Biochemist: The target is 50S ribosomal protein L9 from Bacilli, possibly just one domain of it, and the binder is a nanobody.

Target sequence: MAKAERLKATLEAVTVELKAKVGADGRVFGSVSSKQVVQGLEKQAGIKIDKRKMTMDPIRSLGVTKVPVKLHHDVEAIFNVHVSEEK

Starting nanobody: DVQLVESGGGLVQPGGSLRLSCAASGDSISDAAVGWYRQAPGKQRELVATILFDDTIYYADSVKGRFTISRDNAKNTVYLQMNSLRPEDTAVYYCNAIIPRGGGGVDNYWGQGTLVTVSS

Structure prediction before any mutation:
């Protein structure tokens, strides 16, 4: 319980930075997947989470998406994923 | 106010060792997530190692087996022992501390960096 609350606080200070190419309509070409988010979080902040505990649709737009993750029975964190254009 | 001061950088030959220190003042970092990051010229800042409040540790693949992060809460300091240094380890090394606060907030602090140069 106390460990999960501290991890929640730490995770909620993190923004995962991902880059994606955009199509002619300004939307992300393909999508940004939960696998990419989990890998980015680990590589950028050193935090491992089980992607099955995340709730997100594939990200198809630039900007910030808030991603909930269940850390423990009664503990849910919401962290930020920022998708910016890859040039 | 919390200040993080990195030290221990310098010029070292390949294969050498350095120990970096991140000394915190103004508040305790015992509850913090503390990370070492590095930025080489022309590259993005990258994570090297983290140590969480419960001493859970992460290392980037490029440094596993060569670098060791540790925490000394009595000295309010986090260390990065860097062994078997390579030219590609050349970068400015930054300390980061994320300190949980009551009321759902966190404080996020960065040091000003210490330069590590690995060269013949």
């Amino acid at each position: 319980m106390a460990k999960a609350e501290r991890l929640k606080a730490t995770l909620e200070a993190v923004t995962v930075e991902l880059k994606a190419k955009v199509g002619a309509d300004g939307r992300v070409f393909g999508s940004v997947s939960s696998k990419q988010v989990v890998q980015g979080l680990e590589k950028q902040a050193g935090i491992k989470i089980d992607k099955r505990k995340m709730t997100m649709d594939p990200i198809r737009s630039l900007g910030v998406t808030k991603v909930p993750v269940k850390l423990h029975h009664d503990v849910e964190a919401i962290f930020n994923v920022h998708v910016s254009e890859e040039k | 106010d919390v200040q993080l001061v990195e030290s221990g950088g310098g010029l070292v030959q390949p294969g050498g060792s350095l120990r970096l220190s991140c000394a915190a003042s103004g508040d305790s970092i015992s509850d913090a997530a503390v990370g070492w990051y590095r930025q080489a010229p022309g590259k993005q800042r990258e994570l090297v190692a983290t140590i969480l409040f419960d001493d859970t540790i992460y290392y980037a693949d490029s440094v596993k087996g060569r670098f060791t992060i540790s925490r000394d809460n009595a000295k309010n300091t986090v260390y990065l022992q860097m062994n078997s240094l390579r030219p590609e380890d050349t970068a400015v090394y930054y300390c980061n501390a994320i300190i949980p606060r009551g009321g759902g907030g966190v404080d996020n602090y960065w040091g000003q960096g210490t330069l590590v140069t690995v060269s013949s």

What is the site like?

Structural biologist: It is mostly helical. One stretch of the target runs from Lys3 to Ala13, and another from Glu42 to Ala45, leading into a loop at Gly46 and Ile47. Numbering is sequential along each chain and follows no antibody scheme. All the structures and binding outcomes here are computed, and none has been measured.

Biochemist: How does the nanobody sit there?

Structural biologist: Its Asp31, Phe53, Asp54 and CDR3 loop cover the first stretch, while its Tyr58 and framework residues Tyr37 and Leu47 meet the second. Each mutant makes a substitution in the incumbent, the best nanobody so far, and is compared with it.

Biochemist: Take Ile57 to Leu, in CDR2. What does the isoleucine touch?

Structural biologist: Nothing on the target consistently. Predicted binding is essentially unchanged, so the starting design stays. Leucine makes no lasting contact either, which probably explains the indifference.

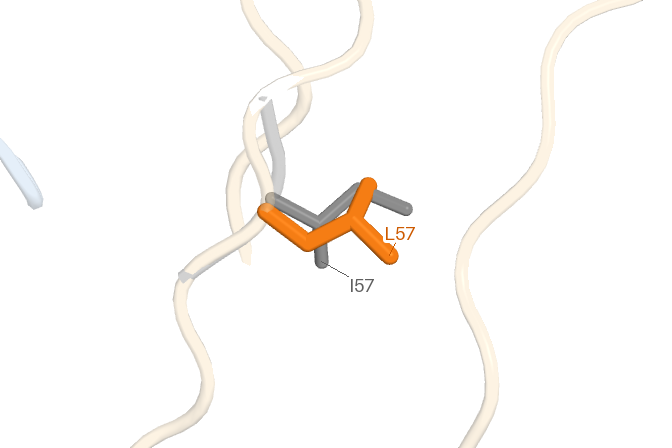
Ile57 to Leu, with the old side chain gray and the new one orange; target residues, blue in these close-ups, are too distant to appear. Here and below, any dashes link polar atoms that lie close in one sampled model; the text counts only contacts that most of the models share.

Biochemist: What about Leu52 to Asn, in the same loop?

Structural biologist: Leu52 also lacks a stable contact with the target. The substitution is predicted to weaken binding and is dropped. The mutant cannot be placed reliably on the target, so contacts offer no explanation.

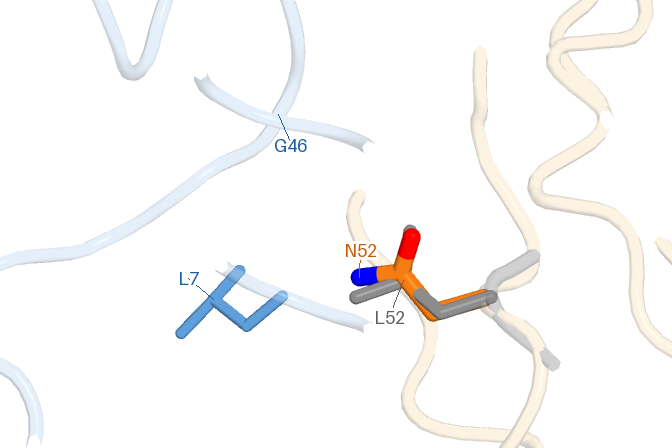
Leu52 to Asn, shown with target Leu7 and Gly46.

Biochemist: And Ala33 to Thr, in CDR1?

Structural biologist: The alanine only grazes target Thr10. Threonine is predicted to strengthen binding, and this mutant becomes the incumbent. Thr33 rests against target Thr10, and the nanobody's Thr50 gains a hydrogen bond to the backbone of target Ala45. The slightly larger side chain seems to fill a small gap.

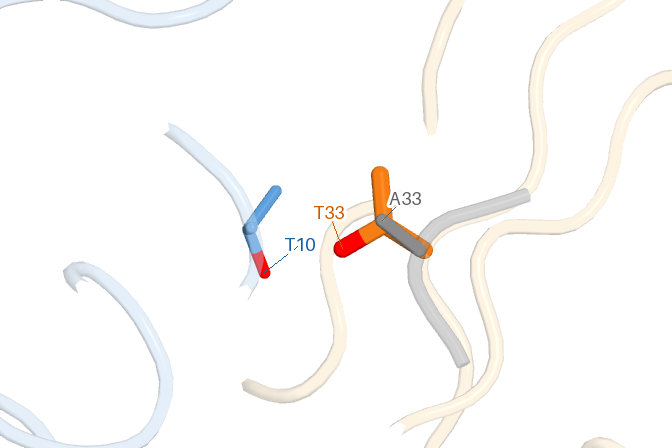
Ala33 to Thr beside target Thr10.

Biochemist: Then Thr33 to Trp, replacing the side chain that now meets target Thr10?

Structural biologist: That is predicted to weaken binding greatly, so threonine stays. Tryptophan touches target Thr10 and Ala45 and hydrogen-bonds to the Ala45 backbone, while the nanobody's Thr50 loses its bond there. The bulky indole may disturb how the proteins sit together, despite reaching more of the target.

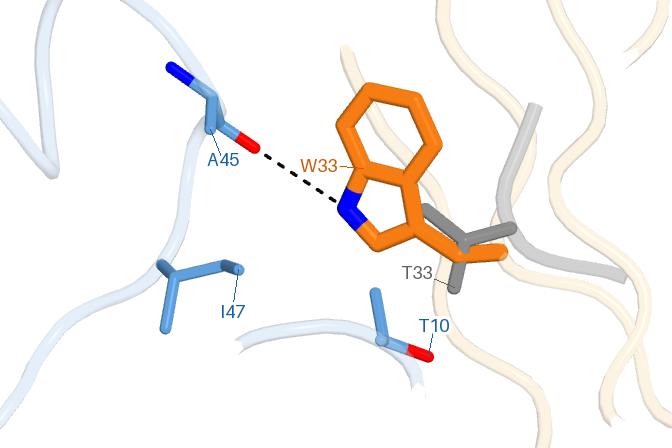
Thr33 to Trp, with target Thr10, Ala45 and Ile47.

Biochemist: How does Tyr58 to Arg fare in CDR2?

Structural biologist: The tyrosine lies against target Glu42 and Gly46. With arginine the prediction is weaker binding, and the incumbent stands. Arg58 forms a salt bridge with target Glu42 and touches Gly46 and Lys48, but the nanobody's Thr50 loses its hydrogen bond. An exposed ion pair may be poor compensation for a flat ring, especially beside a positively charged lysine.

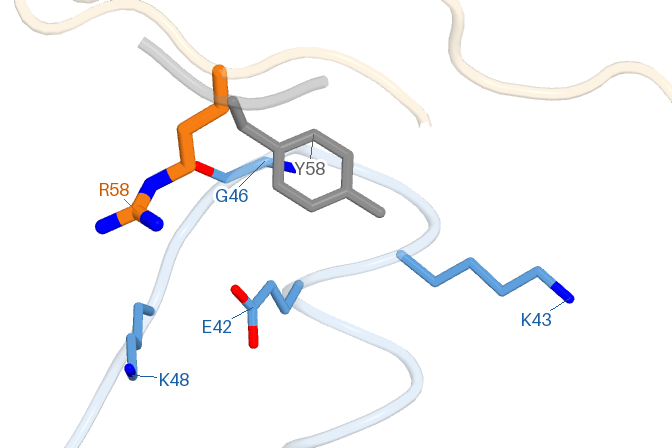
Tyr58 to Arg among target Glu42, Lys43, Gly46 and Lys48.

Biochemist: Back in CDR1, what of Ala32 to Pro?

Structural biologist: Ala32 has no regular partner on the target. Binding is predicted to stay about the same, and alanine is retained. Proline finds no partner either. The nanobody's Thr50 bond disappears here too, so losing it is probably not enough to explain a weaker mutant.

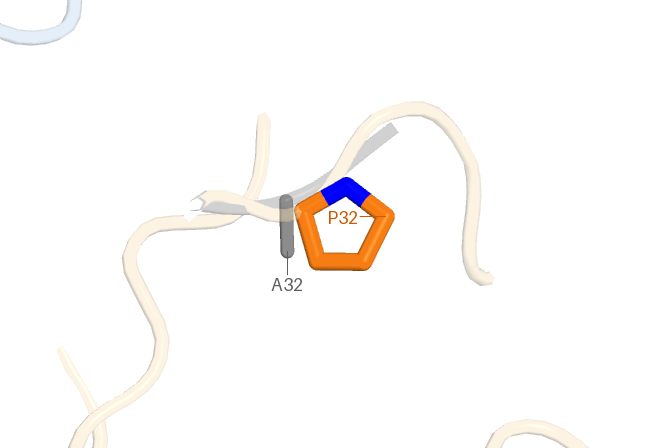
Ala32 to Pro, with no target residue near enough to draw.

Biochemist: And Leu52 to His?

Structural biologist: In this incumbent the leucine brushes target Gly46 and Ile47. Histidine is predicted to weaken binding and is not kept. It hydrogen-bonds to the backbone of target Gly46, while the nanobody's Thr50 bond is lost. A polar ring may fit this space less well than leucine, even with a hydrogen-bonding partner.

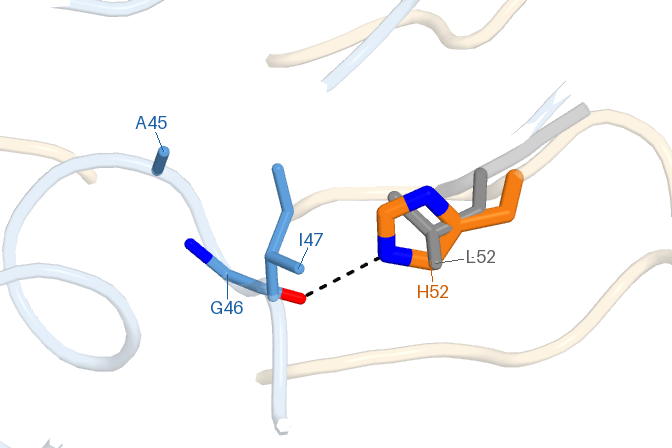
Leu52 to His near target Ala45, Gly46 and Ile47.

Biochemist: Tyr58 to Phe takes the hydroxyl off the ring that lies along target Glu42 and Gly46. What happens?

Structural biologist: Predicted binding hardly moves, and tyrosine stays. Phenylalanine covers the same target residues. Taken with the arginine result, this suggests that the ring matters and the hydroxyl is dispensable.

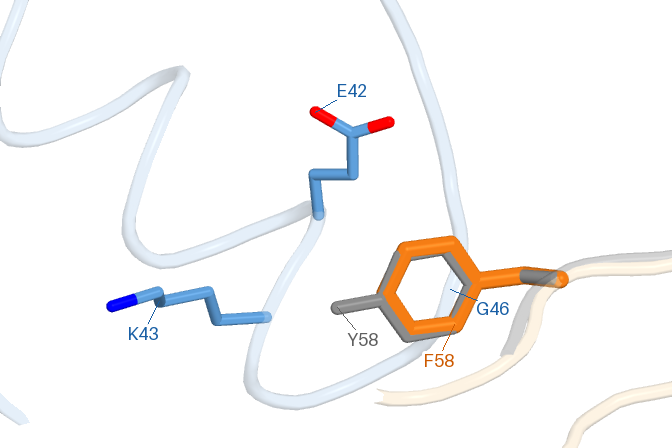
Tyr58 to Phe, with target Glu42, Lys43 and Gly46.

Biochemist: What about Leu52 to Tyr, given the leucine's light contact with target Gly46 and Ile47?

Structural biologist: Binding is predicted to weaken sharply, so Leu52 remains. No dependable binding arrangement emerges for this mutant. Since asparagine, histidine and tyrosine all fall short, I infer that leucine's nonpolar shape supports CDR2 or suits a confined space, although it makes little direct contact.

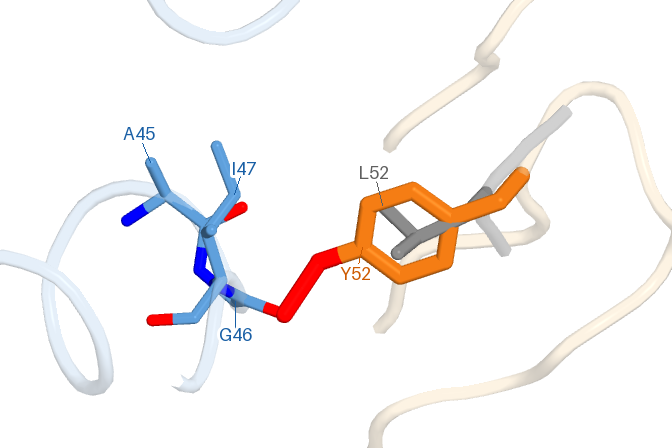
Leu52 to Tyr alongside target Ala45, Gly46 and Ile47.

Biochemist: Next door, Phe53 to Tyr adds a hydroxyl. Where is that ring?

Structural biologist: It sits against target Lys3, Arg6 and Leu7. The substitution is predicted to weaken binding, and phenylalanine stays. Tyr53 still touches Arg6 and Leu7 and hydrogen-bonds to the Lys3 backbone, but the nanobody's Asp54 loses its packing and salt bridge with target Lys3. Accommodating the hydroxyl may shift the loop.

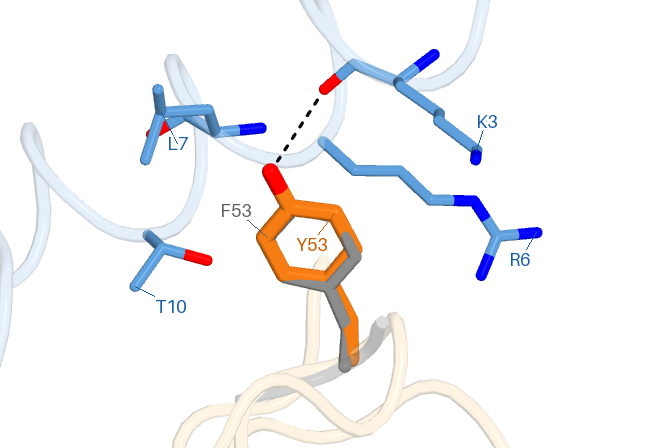
Phe53 to Tyr, with target Lys3, Arg6, Leu7 and Thr10.

Biochemist: In CDR3, how about Pro100 to Val?

Structural biologist: The proline meets target Ala9 in the starting design but has no persistent contact in the incumbent. Valine is predicted to strengthen binding and is carried forward with Thr33. It nestles against target Arg6 and Ala9. Its branched nonpolar side chain probably reaches the helix better, and removing proline's backbone constraint may help.

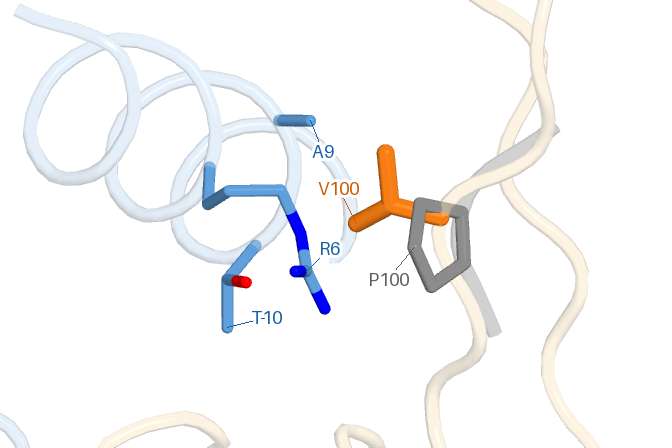
Pro100 to Val beside target Arg6, Ala9 and Thr10.

Biochemist: What does Asp31 to Gly do in CDR1?

Structural biologist: The aspartate leans on target Arg6, forms a salt bridge with it, and hydrogen-bonds to it through the nanobody backbone. Predicted binding is about level, so the incumbent keeps Asp31. Glycine preserves only the backbone bond. The salt bridge apparently adds little, perhaps because water solvates both charges well.

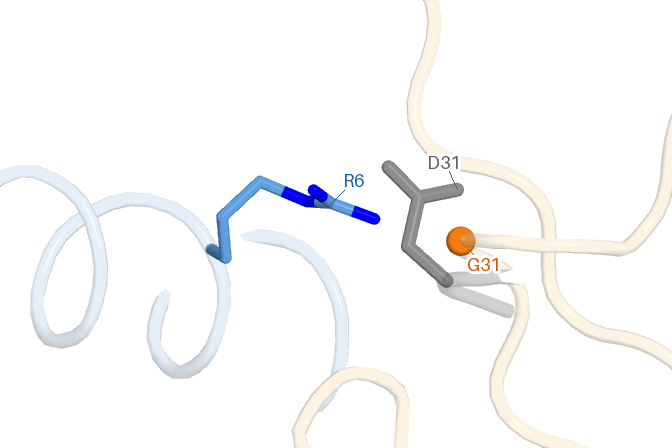
Asp31 to Gly next to target Arg6.

Biochemist: And Phe53 to Tyr with Val100 now in place? The phenylalanine still meets target Lys3, Arg6 and Leu7.

Structural biologist: Here it is predicted to weaken binding severely, and it is again discarded. Tyrosine touches target Arg6 and Leu7, this time hydrogen-bonding to the Leu7 backbone. The salt bridge from the nanobody's Asp54 to target Lys3 is lost once more. In both backgrounds, the hydroxyl appears to cost more than its bond returns.

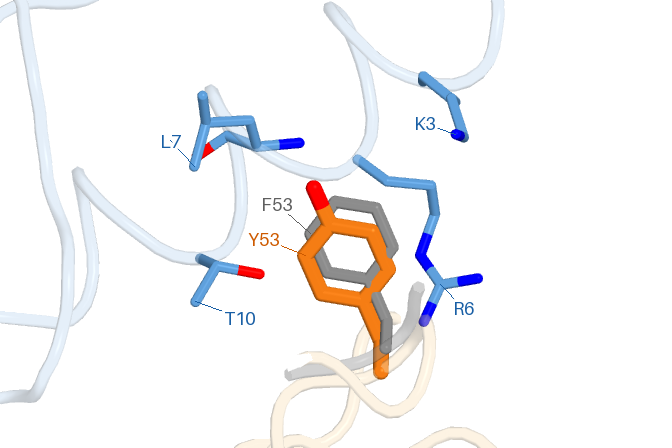
Phe53 to Tyr in the Val100 background, with target Lys3, Arg6, Leu7 and Thr10.

Biochemist: Asp31 to Leu puts a nonpolar side chain where aspartate pairs with target Arg6. How does that go?

Structural biologist: No appreciable change in binding is predicted, and aspartate stays. Leucine lies against the arginine without the salt bridge or the backbone hydrogen bond. Together with glycine, that suggests a tolerant position where neither interaction is essential.

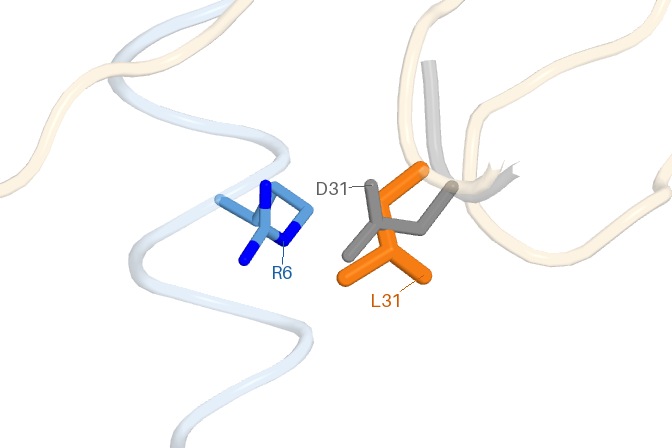
Asp31 to Leu beside target Arg6.

Biochemist: What about Val106 to Ser, in CDR3?

Structural biologist: In the incumbent, the valine contacts target Ala9. Stronger binding is predicted with serine, making this the new incumbent, with Thr33 and Val100 retained. Ser106 stays against target Ala9 and adds a hydrogen bond to its backbone. A small hydroxyl-bearing side chain can probably reach that backbone without crowding the helix.

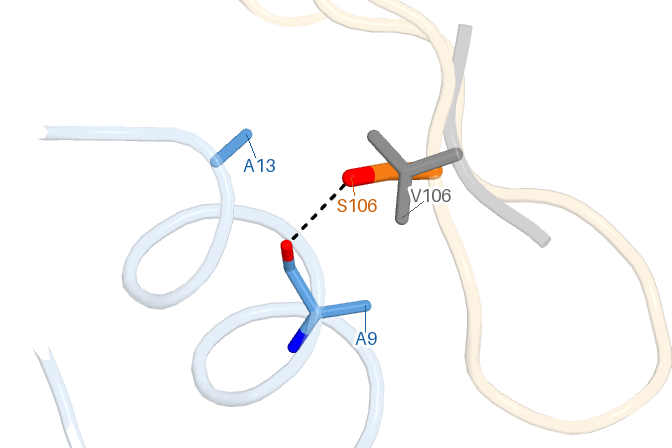
Val106 to Ser, with target Ala9 and Ala13.

Biochemist: And Thr33 to Ile, at the contact with target Thr10?

Structural biologist: Isoleucine is predicted to weaken binding by a wide margin, so Thr33 stays. It still touches target Thr10, but the nanobody's Asp31 loses its backbone bond and packing with target Arg6, and its Ile98 loses target Ala13. As with tryptophan, extra bulk may unsettle the surrounding interface, though the missing hydroxyl could also matter.

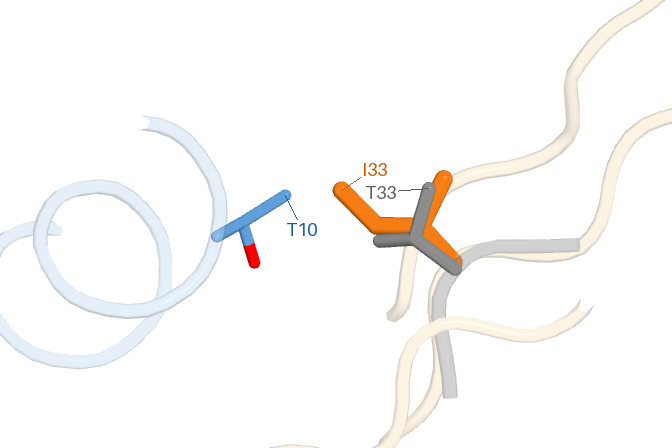
Thr33 to Ile against target Thr10.

Biochemist: How does Ile99 to Val compare, in CDR3?

Structural biologist: Ile99 does not engage the target consistently. The mutant is predicted to bind about as well and is not adopted. Valine also stays clear, so the lost carbon seems immaterial.

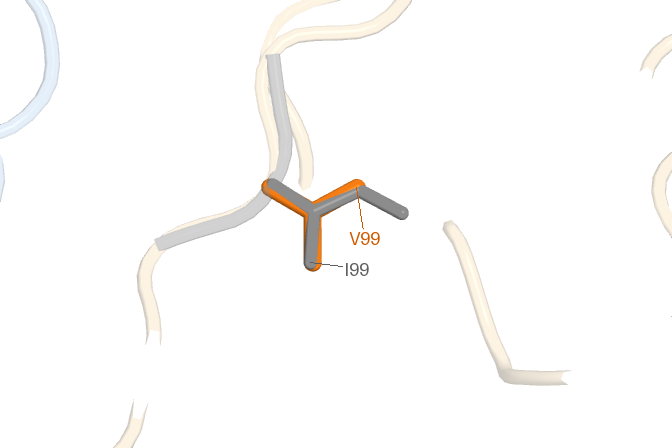
Ile99 to Val, with no target residue within drawing range.

Biochemist: Gly103 to Ser, further along that loop?

Structural biologist: The glycine has no lasting target contact. Serine leaves predicted binding much as it is, and the incumbent holds. The added hydroxyl finds no regular partner on the target, and the loop appears to tolerate it.

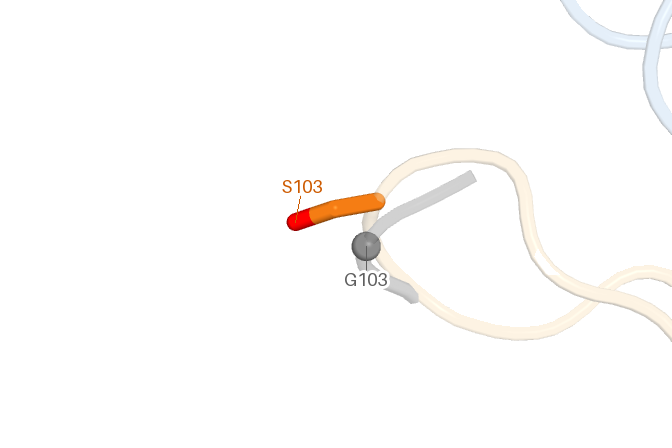
Gly103 to Ser, with no target residue close enough to show.

Biochemist: And Asp107 to Ser, removing a CDR3 charge?

Structural biologist: Asp107 forms no sustained contact with the target. The predicted effect on binding is negligible, so aspartate remains. Serine is similarly unengaged, suggesting that this charge contributes little to recognition.

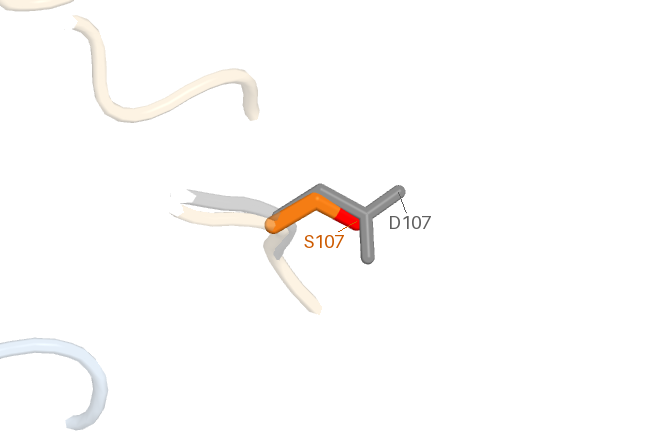
Asp107 to Ser, with no nearby target residue to display.

Biochemist: Which design comes out best overall?

Structural biologist: The one combining Ala33 to Thr, Pro100 to Val and Val106 to Ser. It is predicted to bind much more strongly than the starting nanobody, and its interface is modelled with confidence.

Final nanobody: DVQLVESGGGLVQPGGSLRLSCAASGDSISDATVGWYRQAPGKQRELVATILFDDTIYYADSVKGRFTISRDNAKNTVYLQMNSLRPEDTAVYYCNAIIVRGGGGSDNYWGQGTLVTVSS

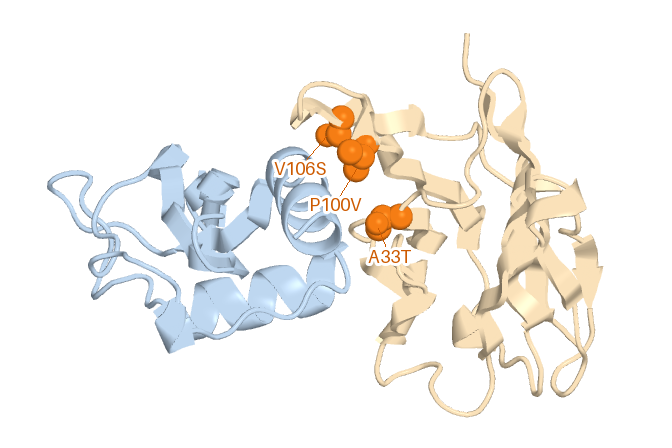
The whole final complex, with the target pale blue, the nanobody pale orange and the side chains that differ from the start as orange spheres.

Biochemist: So what does this target want from a binder?

Structural biologist: The predictions favor compact side chains along the target's first helix. That means threonine at nanobody position 33 against target Thr10, valine at 100 against Ala9, and serine at 106 bonding to the Ala9 backbone. They also favor phenylalanine at 53 over target Lys3, Arg6 and Leu7, leucine at 52, and an aromatic ring, tyrosine or phenylalanine, at 58 over target Glu42 and Gly46.

Other nanobody residues complete the modelled interface, though no substitution tests them. Asp54 pairs with target Lys3, Ile98 covers Thr10 and Ala13, and Leu47 lies along Lys43 to Ala45. Tyr37 and Thr50 hydrogen-bond to the backbones of target Gln44 and Ala45, respectively.

Biochemist: Where is there freedom, and what should a designer avoid?

Structural biologist: Nanobody positions 31, 32, 57, 99, 103 and 107 tolerate the substitutions tried, with no clear predicted gain. The predictions disfavor isoleucine or tryptophan at 33, asparagine, histidine or tyrosine at 52, tyrosine at 53 and arginine at 58. On this surface they favor a new hydrogen bond or salt bridge only when the side chain making it also fits and leaves the neighboring contacts intact.